# A nanobody against a Neisseria S24/S26 peptidase-family domain, mutation by mutation

The target is a Peptidase S24/S26A/S26B/S26C domain-containing protein from Neisseria, with this sequence: MDSQAIRLYENHQSNQQDKQIFHGMGDFGGLDLVMYRPESDCMKPAILKSDVVGLLPCESYQGCGVYLVMVRGIDEPILRRVARSPKGLHLICDNELYQSDIAKPDDVAFLGRVKRLYRLHEL

The binder is a nanobody, numbered like the target by simple position along the chain, and it starts as: DVQLVESGGGVVQPGGSLRLSCVASGYTFSIFLMGWYRQAPGKEREKVAHIARTGWRDYADSAKGRFTISRDESKNTVYLQMNSLRPEDTAAYYCRAMTLLFNDTYWGQGTLVTVSS

Here is the predicted structure of the unmutated complex.
């Protein structure tokens, strides 16, 4: 079903009515997850740009994990591995080609936490 | 589906003020981010301000100190208060809404702001 989920995701970019169908696909321990397509490879190899992730919407830090966030000065949401420390929020790119950073908590808005990954594999 | 309708644009003298409004309708529950963008003739569309569902705000450098984004949740409306307007603020202003579901983004049709004497 991962290929069907990806196909429906791609069709959704052109058809808004399909949103209601996908909303019920996010069953993870009773959680309603929303599907999100990564827009960069900054979390490679953990999350590929071709993957679809299931996000649990959230408005605050909920422990170490991968989050979709807005960061002050950046125009688009980004996926980062986030860990809190006394120095601030560590915004970690798993892809070593990208620079990781530390942000003040007030400079970050949490949008969702990655709970599930959908990936196609050819054997 | 989300629809966005902007209003409040017009012609104003330098130093003047305008307040833009953007009313969201449809499936607004899923909106996590709204904002204002602008496009002057011959230029690329650029961010002016963002507001997240939590009230977290961010501004482009050109807007800081002069423009304020705000939200009235009871009316599903986002505002851009523009003060101390300058001729370089002349542009079409567009409202944007972003939903979590499939990274969808929605745009209004735009409202024209002209700053001239």
């Amino acid at each position: 079903m991962d290929s069907q989920a990806i196909r429906l995701y791609e069709n959704h970019q052109s058809n808004q009515q399909d949103k209601q169908i996908f909303h019920g696909m996010g069953d993870f321990g009773g959680l309603d997850l929303v599907m999100y397509r990564p827009e960069s490879d900054c979390m490679k190899p953990a999350i590929l740009k071709s993957d679809v992730v299931g996000l649990l919407p959230c408005e605050s830090y909920q422990g170490c994990g991968v989050y979709l966030v807005m960061v002050r000065g950046i125009d688009e949401p980004i996926l980062r591995r986030v860990a809190r420390s006394p120095k601030g929020l560590h915004l970690i790119c798993d892809n070593e080609l990208y620079q990781s950073d530390i942000a003040k908590p007030d400079d970050v808005a949490f949008l969702g936490r990655v709970k599930r990954l959908y990936r196609l594999h050819e054997l | 589906d989300v629809q966005l309708v902007e209003s409040g644009g017009g012609v104003v003298q330098p130093g003047g003020s305008l307040r833009l409004s953007c009313v969201a309708s449809g499936y607004t529950f899923s909106i996590f981010l709204m904002g204002w963008y602008r496009q002057a003739p011959g230029k690329e569309r650029e961010k002016v301000a963002h507001i997240a569902r939590t009230g977290w705000r961010d501004y482009a450098d050109s807007a800081k100190g002069r423009f304020t984004i705000s939200r009235d949740e009871s009316k599903n409306t986002v505002y851009l208060q523009m003060n101390s307007l300058r001729p370089e603020d002349t542009a079409a202003y567009y409202c944007r809404a972003m939903t979590l579901l499939f990274n969808d983004t929605y745009w209004g049709q735009g409202t024209l702001v002209t700053v001239s004497s």

Every structure and every binding outcome below is computed by a model, not measured at the bench.

## Leu101Thr/Phe102Val

The first step changes two neighbors in CDR3, Leu101Thr and Phe102Val, and predicted affinity stays about the same, so the starting design remains the best design so far. Leu101 packs on the target's Lys19 and Val34; Thr101 instead packs on Glu10 and hydrogen-bonds to it. Phe102 packs on Tyr9, His12 and Met35 and pairs backbone to backbone with Met35, whereas Val102 only grazes Glu10 and Met35. The new polar contact may offset some of the lost nonpolar packing.

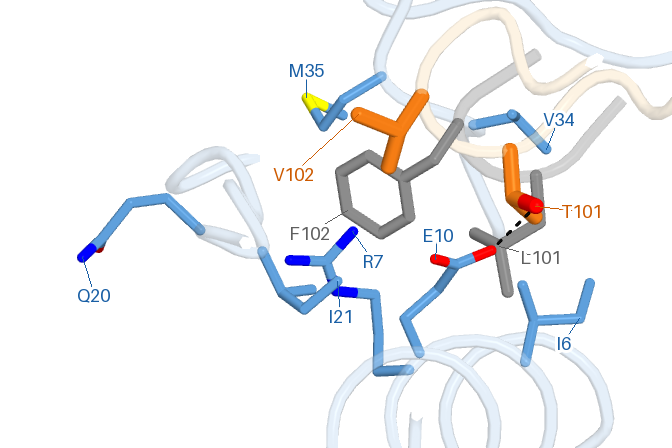
Leu101Thr and Phe102Val near the target's Glu10, Val34 and Met35, with old side chains in gray, new ones in orange and target residues in blue. Dashes in these pictures mark polar contacts in a single prediction; the text follows the consensus of the predictions, so the two can differ.

## Trp56Gln/Asn103Ile

This step combines Trp56Gln in CDR2 with Asn103Ile in CDR3. It is predicted to diminish binding greatly, and the starting design stays in place. Trp56 lies across the target's Met70, Val71, Arg72, Asp107, Val108 and Ala109, and its side chain hydrogen-bonds to the backbone of Asp106. Asn103 packs on Tyr36 and Arg37 and hydrogen-bonds to Glu39 and to the backbone of Arg37. The model cannot place the double mutant reliably, so there are no new contacts to read. Gln is smaller and has no aromatic ring, which probably suits this largely nonpolar patch poorly, but the step doesn't separate the two mutations.

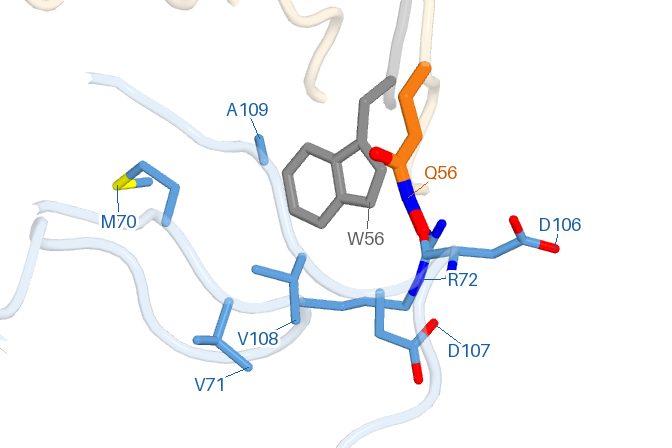
Trp56Gln beside the target's Met70, Val71, Arg72 and Asp106 to Ala109.

## Arg96Lys/Asp104His

Arg96Lys and Asp104His both fall in CDR3, and together they are expected to leave affinity essentially unchanged. The starting design is kept. Arg96 forms a salt bridge with the target's Glu76, while Lys96 makes only slight contact with Asp75. Asp104 has a salt bridge to Lys19 and a hydrogen bond to His12; His104 holds on to neither. Phe102 also loses its packing on His12. Since so much charge pairing disappears without a predicted penalty, these polar links probably add little here.

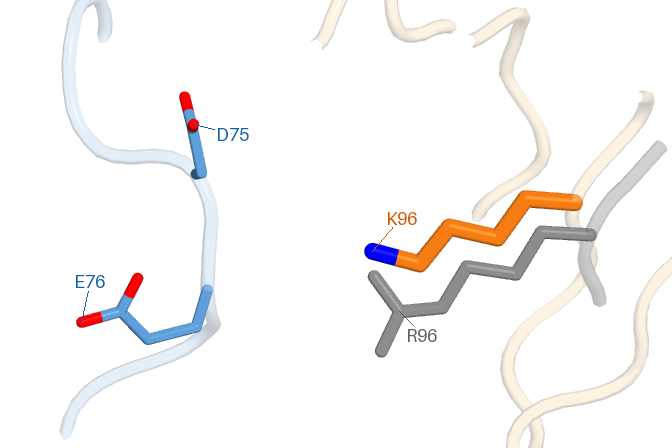
Arg96Lys beside the target's Asp75 and Glu76.

## His50Leu/Arg96Ile

Here His50Leu in CDR2 joins Arg96Ile in CDR3, and the pair ranks far worse in the prediction. The starting design carries on. His50 packs on the target's Asp75, and Arg96 reaches the neighboring Glu76 through a salt bridge. Both replacements are nonpolar and face an acidic stretch, which is a plausible reason for the drop. With no dependable pose for the variant, though, the contacts can't show which mutation matters more.

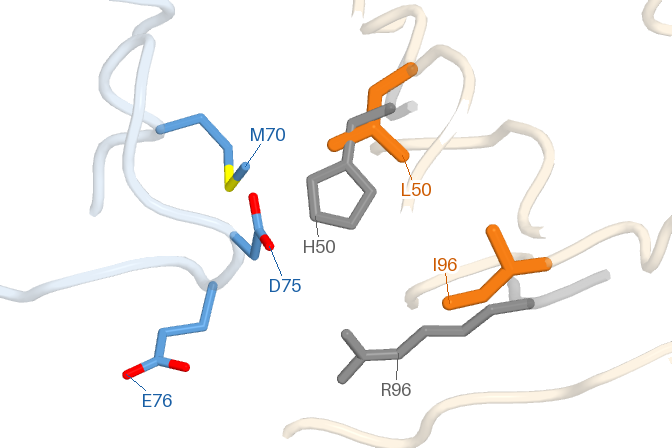
His50Leu and Arg96Ile near the target's Met70, Asp75 and Glu76.

## Trp56Tyr/Asn103Asp

Trp56Tyr in CDR2 comes with Asn103Asp in CDR3. The combination is expected to hurt binding badly, so the starting design is still the one to beat. Tyr keeps an aromatic ring at position 56 but offers less surface than Trp to the patch around Met70, Val71 and Ala109. At position 103, Asp brings a negative charge close to the target's Glu39, where Asn had hydrogen-bonded. Either change could contribute, and the model gives no trustworthy pose that would settle the matter.

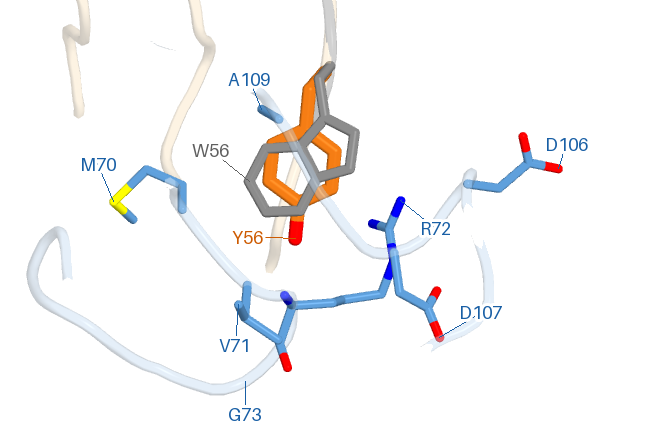
Trp56Tyr, with the variant laid onto the earlier design's pose, near the target's Met70, Val71, Arg72, Asp106 and Ala109.

## Leu33Met/Phe102Tyr

Leu33Met in CDR1 and Phe102Tyr in CDR3 are predicted to make no real difference to binding, and the starting design stays on. Met33 packs on the target's Met70 just as Leu33 does, one flexible nonpolar side chain standing in for another. Tyr102 keeps the packing on Tyr9 and His12 but gives up Met35, including the backbone pairing. The contacts alone don't explain why that loss costs nothing.

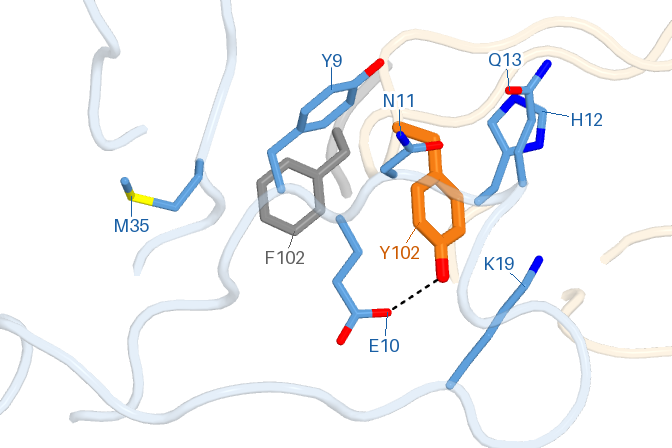
Phe102Tyr near the target's Tyr9, His12 and Met35.

## Arg57Asp/Asn103Ser

This step pairs Arg57Asp in CDR2 with Asn103Ser in CDR3, and predicted affinity is again about level. The starting design is retained. Residue 57 touches the target through its own backbone, which hydrogen-bonds to Arg72, and that bond survives the switch to Asp. Ser103 still packs on Tyr36 and hydrogen-bonds to the backbone of Arg37, though it loses the hydrogen bond to Glu39 and packs on that residue instead. Ser is small but polar, which probably lets it preserve part of Asn's role.

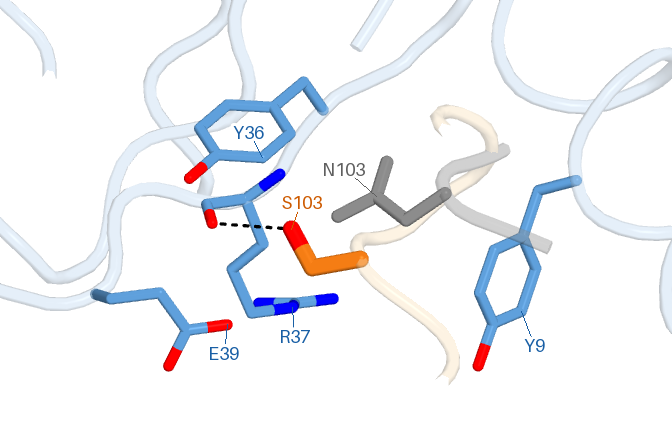
Asn103Ser near the target's Tyr36, Arg37 and Glu39.

## Arg57Ile/Phe102Trp

Arg57Ile in CDR2 and Phe102Trp in CDR3 are together predicted to boost binding, and this double mutant becomes the best design so far. Ile57 keeps the same backbone hydrogen bond to the target's Arg72. Trp102 keeps the backbone pairing and packing with Met35, and trades Tyr9 and His12 for Phe22, Arg37 and Val52. Nearby, Leu100 gains packing on Leu55 and Leu101 on Met35. Trp's larger aromatic surface is a likely contributor, but Arg57Ile arrives with it, so the gain can't be assigned to either.

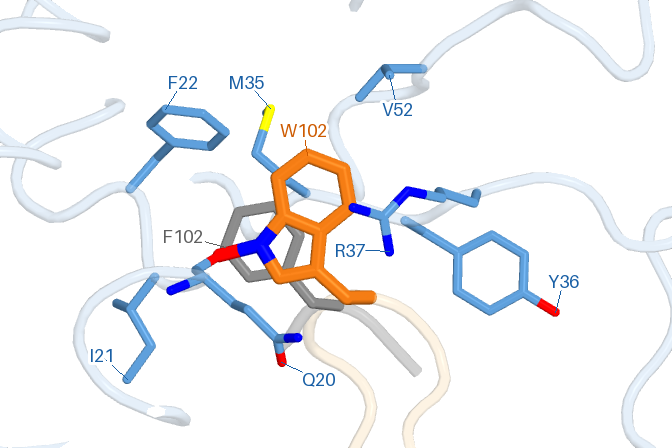
Phe102Trp near the target's Phe22, Met35, Arg37 and Val52.

## Trp56Lys/Trp102Val

Working from the new best design, this step replaces two tryptophans, with Trp56Lys in CDR2 and Trp102Val in CDR3. It ranks far worse in the prediction and is not carried forward. Trp56 covers the target's Met70, Val71 and Val108, among others, while Trp102 packs on Phe22, Met35, Arg37 and Val52. Lys puts a charge where a broad aromatic ring had been, and Val is much smaller than Trp. Losing both large nonpolar surfaces plausibly explains the fall, although the model finds no pose it can stand behind.

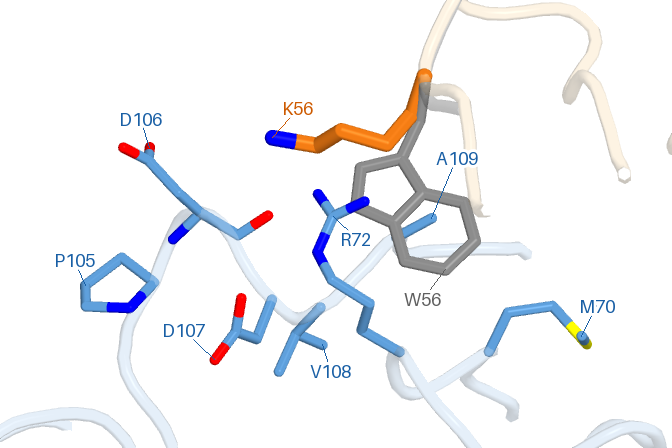
Trp56Lys, with the variant laid onto the earlier design's pose, near the target's Met70, Arg72, Asp106, Asp107 and Ala109.

## Phe29Tyr/Asn103Tyr

Phe29Tyr in CDR1 and Asn103Tyr in CDR3 are expected to leave affinity where it was, so the Ile57/Trp102 design stays the best. Position 29 has no lasting contact with the target before or after. Position 103 changes a great deal: Asn's contacts with Tyr36, Arg37 and Glu39 give way to Tyr packing on Val34, Tyr36, Leu55, Leu68 and Leu111, plus a hydrogen bond to the backbone of Leu111. The binder shifts as this happens, and Leu100 loses Val34 and Leu55, while Leu101 swaps Val34 for Lys19. The new aromatic packing seems to be paid for by its neighbors.

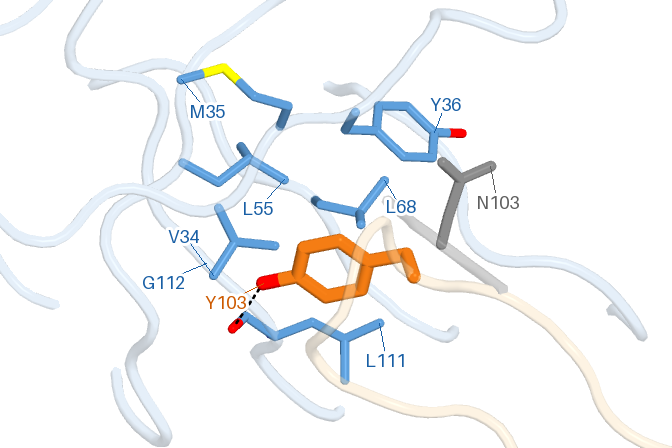
Asn103Tyr, with the old binder laid onto the new pose, near the target's Val34, Tyr36, Leu55, Leu68 and Leu111.

## Ala52Leu/Thr99Arg

Ala52Leu in CDR2 and Thr99Arg in CDR3 are predicted to enhance affinity, and the pair is carried forward as the best design so far. Ala52 has no steady contact, while Leu52 packs on the target's Met70, a natural match between nonpolar side chains. Position 99 stays clear of the target both before and after, and Leu100 loses its packing on Pro57. The contacts make Leu52 the more visible candidate for the gain, but neither mutation is tested alone.

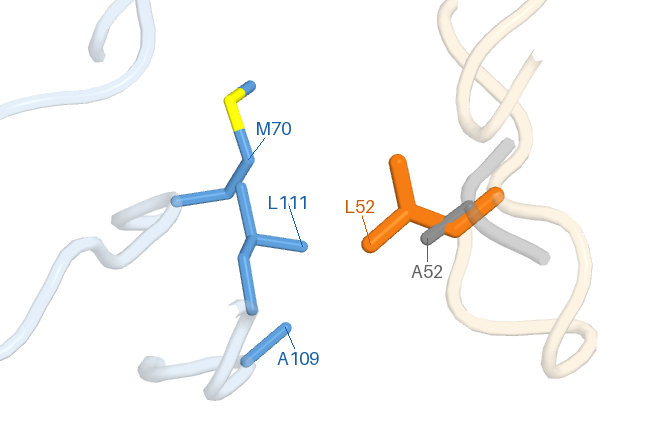
Ala52Leu near the target's Met70, Ala109 and Leu111.

## Trp56Tyr/Leu101Tyr

Trp56Tyr returns in the improved background, this time with Leu101Tyr in CDR3. Predicted affinity is much lower, and the best design so far is unchanged. Tyr56 hydrogen-bonds to the backbones of the target's Arg72 and Asp107 and packs on Arg72, Asp107 and Ala109, but it loses Met70, Val71, Val108 and the bond to the backbone of Asp106. Tyr101 keeps Val34 and drops Met35. His50 also loses Asp75, and Trp102 loses His12. Tyr's smaller ring probably covers the nonpolar patch less fully, even with its extra hydrogen bonding.

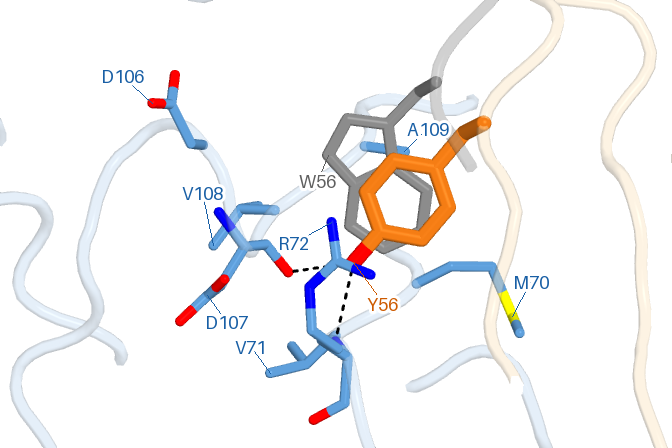
Trp56Tyr near the target's Met70, Val71, Arg72, Asp106, Asp107 and Val108.

## Phe32Thr/His50Tyr

This step joins Phe32Thr in CDR1 to His50Tyr in CDR2, and it is expected to reduce affinity, so it is dropped. Tyr50 looks good on paper: it keeps the target's Asp75, adds packing on Met70 and hydrogen-bonds to the backbone of Asp75. Thr32, by contrast, scarcely meets Leu111, on which Phe32 packs. Elsewhere Leu100 gains Tyr36, Arg96 loses its hydrogen bond to the backbone of Asp75, and Asn103 loses its packing on Glu39. The loss of aromatic surface at position 32 may outweigh the gains, but the two mutations aren't separated.

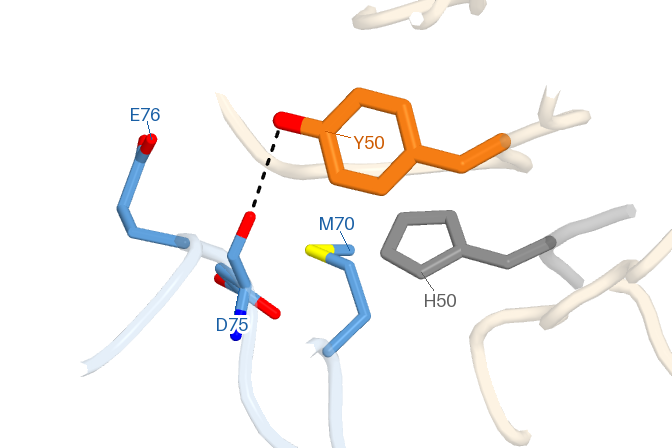
His50Tyr near the target's Met70, Asp75 and Glu76.

## Met98Lys/Leu101Gln

Met98Lys and Leu101Gln, both in CDR3, are predicted to leave binding much as it was, and the best design so far stands. Lys98 keeps packing on the target's Pro77 and adds a salt bridge to Glu76. Gln101 keeps Val34 and Met35 and adds a hydrogen bond to the backbone of Met35. On contacts alone this looks like an improvement, so they don't explain the flat result.

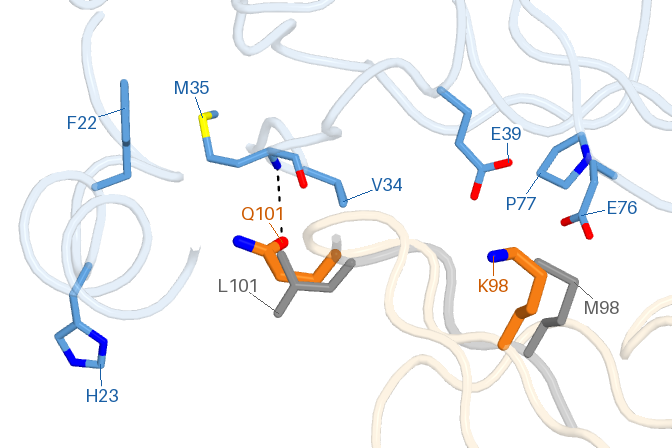
Met98Lys and Leu101Gln near the target's Val34, Met35, Glu76 and Pro77.

## Arg96Tyr/Asn103Gly

Arg96Tyr and Asn103Gly strip polar groups from two CDR3 positions, yet predicted affinity comes out about equal. The best design so far is kept. Arg96 has a salt bridge with the target's Glu76 and a hydrogen bond to the backbone of Asp75, and Tyr96 settles on no target residue. Gly103 has no side chain to replace Asn's hydrogen bonds to Glu39 and the backbone of Arg37, and barely meets Tyr36. Neither set of contacts appears essential in the model.

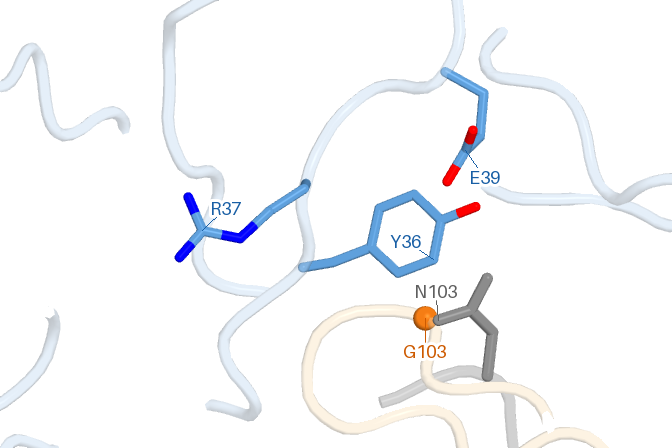
Asn103Gly near the target's Tyr36, Arg37 and Glu39.

## Leu52Asp/Leu100Phe

Leu52Asp in CDR2 and Leu100Phe in CDR3 are together predicted to diminish binding severely, so neither is kept. Asp52 loses the packing on the target's Met70 and only brushes Ala109. Phe100 gains nonpolar neighbors, packing on Val34, Leu55, Pro57 and Leu68 as well as Leu111, and Phe32 picks up Pro77, but Trp102 loses its backbone pairing with Met35. A charged Asp is a poor match for Met70, which may be part of the problem, though the bulkier Phe100 could be as much to blame.

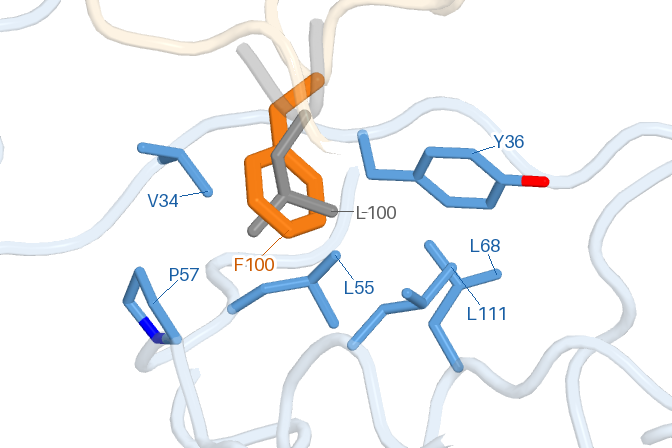
Leu100Phe near the target's Val34, Leu55, Pro57, Leu68 and Leu111.

## Phe32Tyr/Asp104Gly

Phe32Tyr in CDR1 and Asp104Gly in CDR3 are expected to help binding, and the pair joins the best design so far. Tyr32 still packs on the target's Leu111, and position 104 has no steady contact either way. The binder shifts, and some contacts go: Leu52 with Met70, Arg96 with the backbone of Asp75, and the packing of Asn103 on Glu39. Nothing in the contacts accounts for the gain.

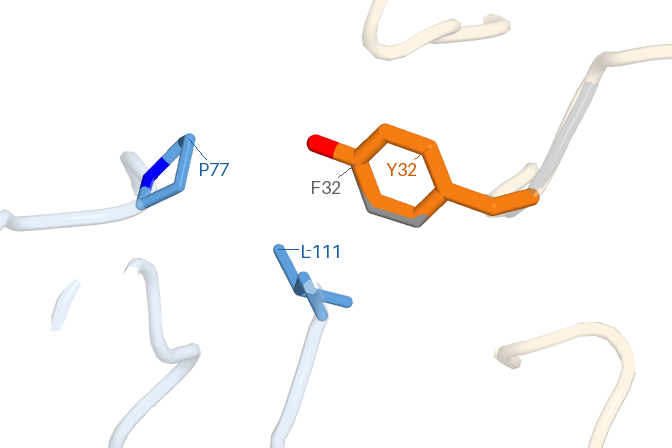
Phe32Tyr, with the old binder laid onto the new pose, near the target's Pro77 and Leu111.

## Trp56Phe/Trp102Phe

Both interface tryptophans become phenylalanine here, Trp56Phe in CDR2 and Trp102Phe in CDR3, and the variant ranks worse in the prediction. It is set aside. Phe56 still packs on the target's Arg72, Asp107, Val108 and Ala109, but loses Met70, Val71 and the hydrogen bond to the backbone of Asp106, which a Phe side chain cannot make. Phe102 keeps Met35 and Arg37, loses Val52 and gains Ile6. His50 and Leu52 pick up Met70, while Leu33 loses it and His50 loses Asp75. The smaller rings probably fill these sites less well.

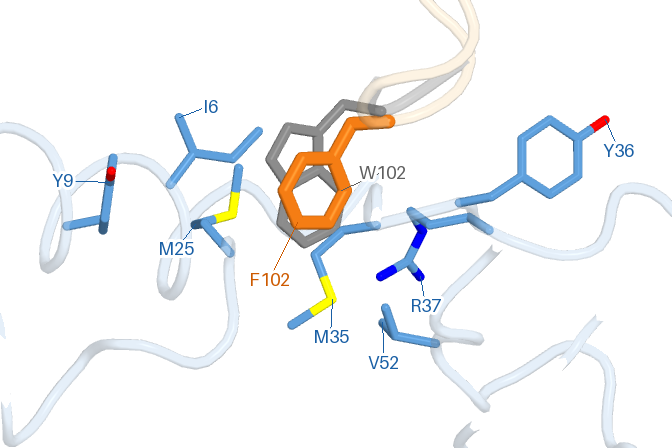
Trp102Phe near the target's Ile6, Met35, Arg37 and Val52.

## Asp58Glu/Leu100Phe

Leu100Phe appears again, now with Asp58Glu in CDR2, and the pair is expected to hurt binding badly. The best design so far is left as it was. Glu58 keeps Asp58's packing on the target's Arg72 and its hydrogen bond to the backbone of Gly73. Phe100 trades Pro57 for Val34 and Leu55 while holding Leu111. The binder shifts, and Trp56 loses Val71, Asp107 and Val108, although Leu52 gains Met70 and Leu111 and Arg96 regains the backbone of Asp75. A larger side chain at position 100 may be disturbing the fit around Trp56.

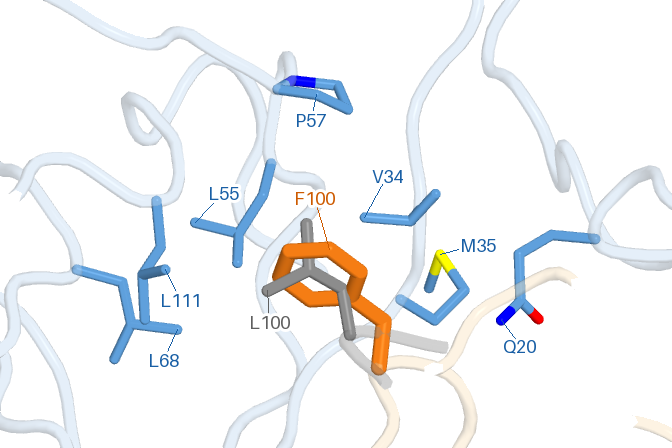
Leu100Phe near the target's Val34, Leu55, Pro57 and Leu111.

## The final design

The overall best is the design carrying Phe32Tyr, Ala52Leu, Arg57Ile, Thr99Arg, Phe102Trp and Asp104Gly, and its predicted affinity is far higher than that of the start: DVQLVESGGGVVQPGGSLRLSCVASGYTFSIYLMGWYRQAPGKEREKVAHILRTGWIDYADSAKGRFTISRDESKNTVYLQMNSLRPEDTAAYYCRAMRLLWNGTYWGQGTLVTVSS

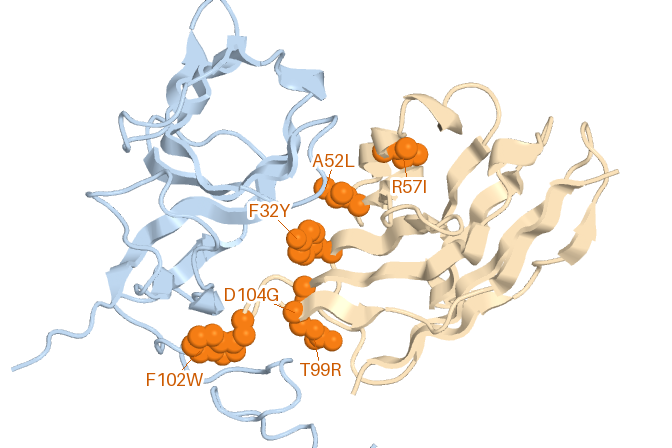
The whole final complex, with the target in pale blue, the binder in pale orange and the side chains that differ from the start as orange spheres.

## What this target wants from a binder

The predictions most consistently favor Trp at position 56, over the target's Met70 to Arg72 and Asp106 to Ala109. Gln, Lys, Tyr and Phe all come out worse there, always alongside another mutation. What to avoid is anything smaller or charged.

Position 102 favors a large aromatic side chain against Met35, Arg37 and Val52. Trp is in the final design, but its benefit is never isolated, and Val and Tyr merely matched the original Phe. Leu suits position 100, near Pro57 and Leu111; both variants with Phe there fall sharply, each with a partner mutation. At position 32 an aromatic residue facing Leu111 looks safer than Thr, and at position 52 Leu looks safer than Asp, though Leu52's contact with Met70 is not essential in the final pose.

Polar links at the edge look more negotiable. Arg96 tolerates Lys or Tyr, and Asn103 tolerates Ser, Tyr or Gly, so the bonds to Glu76 and Glu39 are weak places to look for gains. His50 near Asp75 is best left alone, since the variants with Leu or Tyr there both lose ground, again in company. Position 57 works through its backbone, which leaves its side chain freer to vary. More contacts do not reliably mean better predicted binding, so a sensible plan protects Trp56 and Leu100 first and tests the paired mutations one at a time.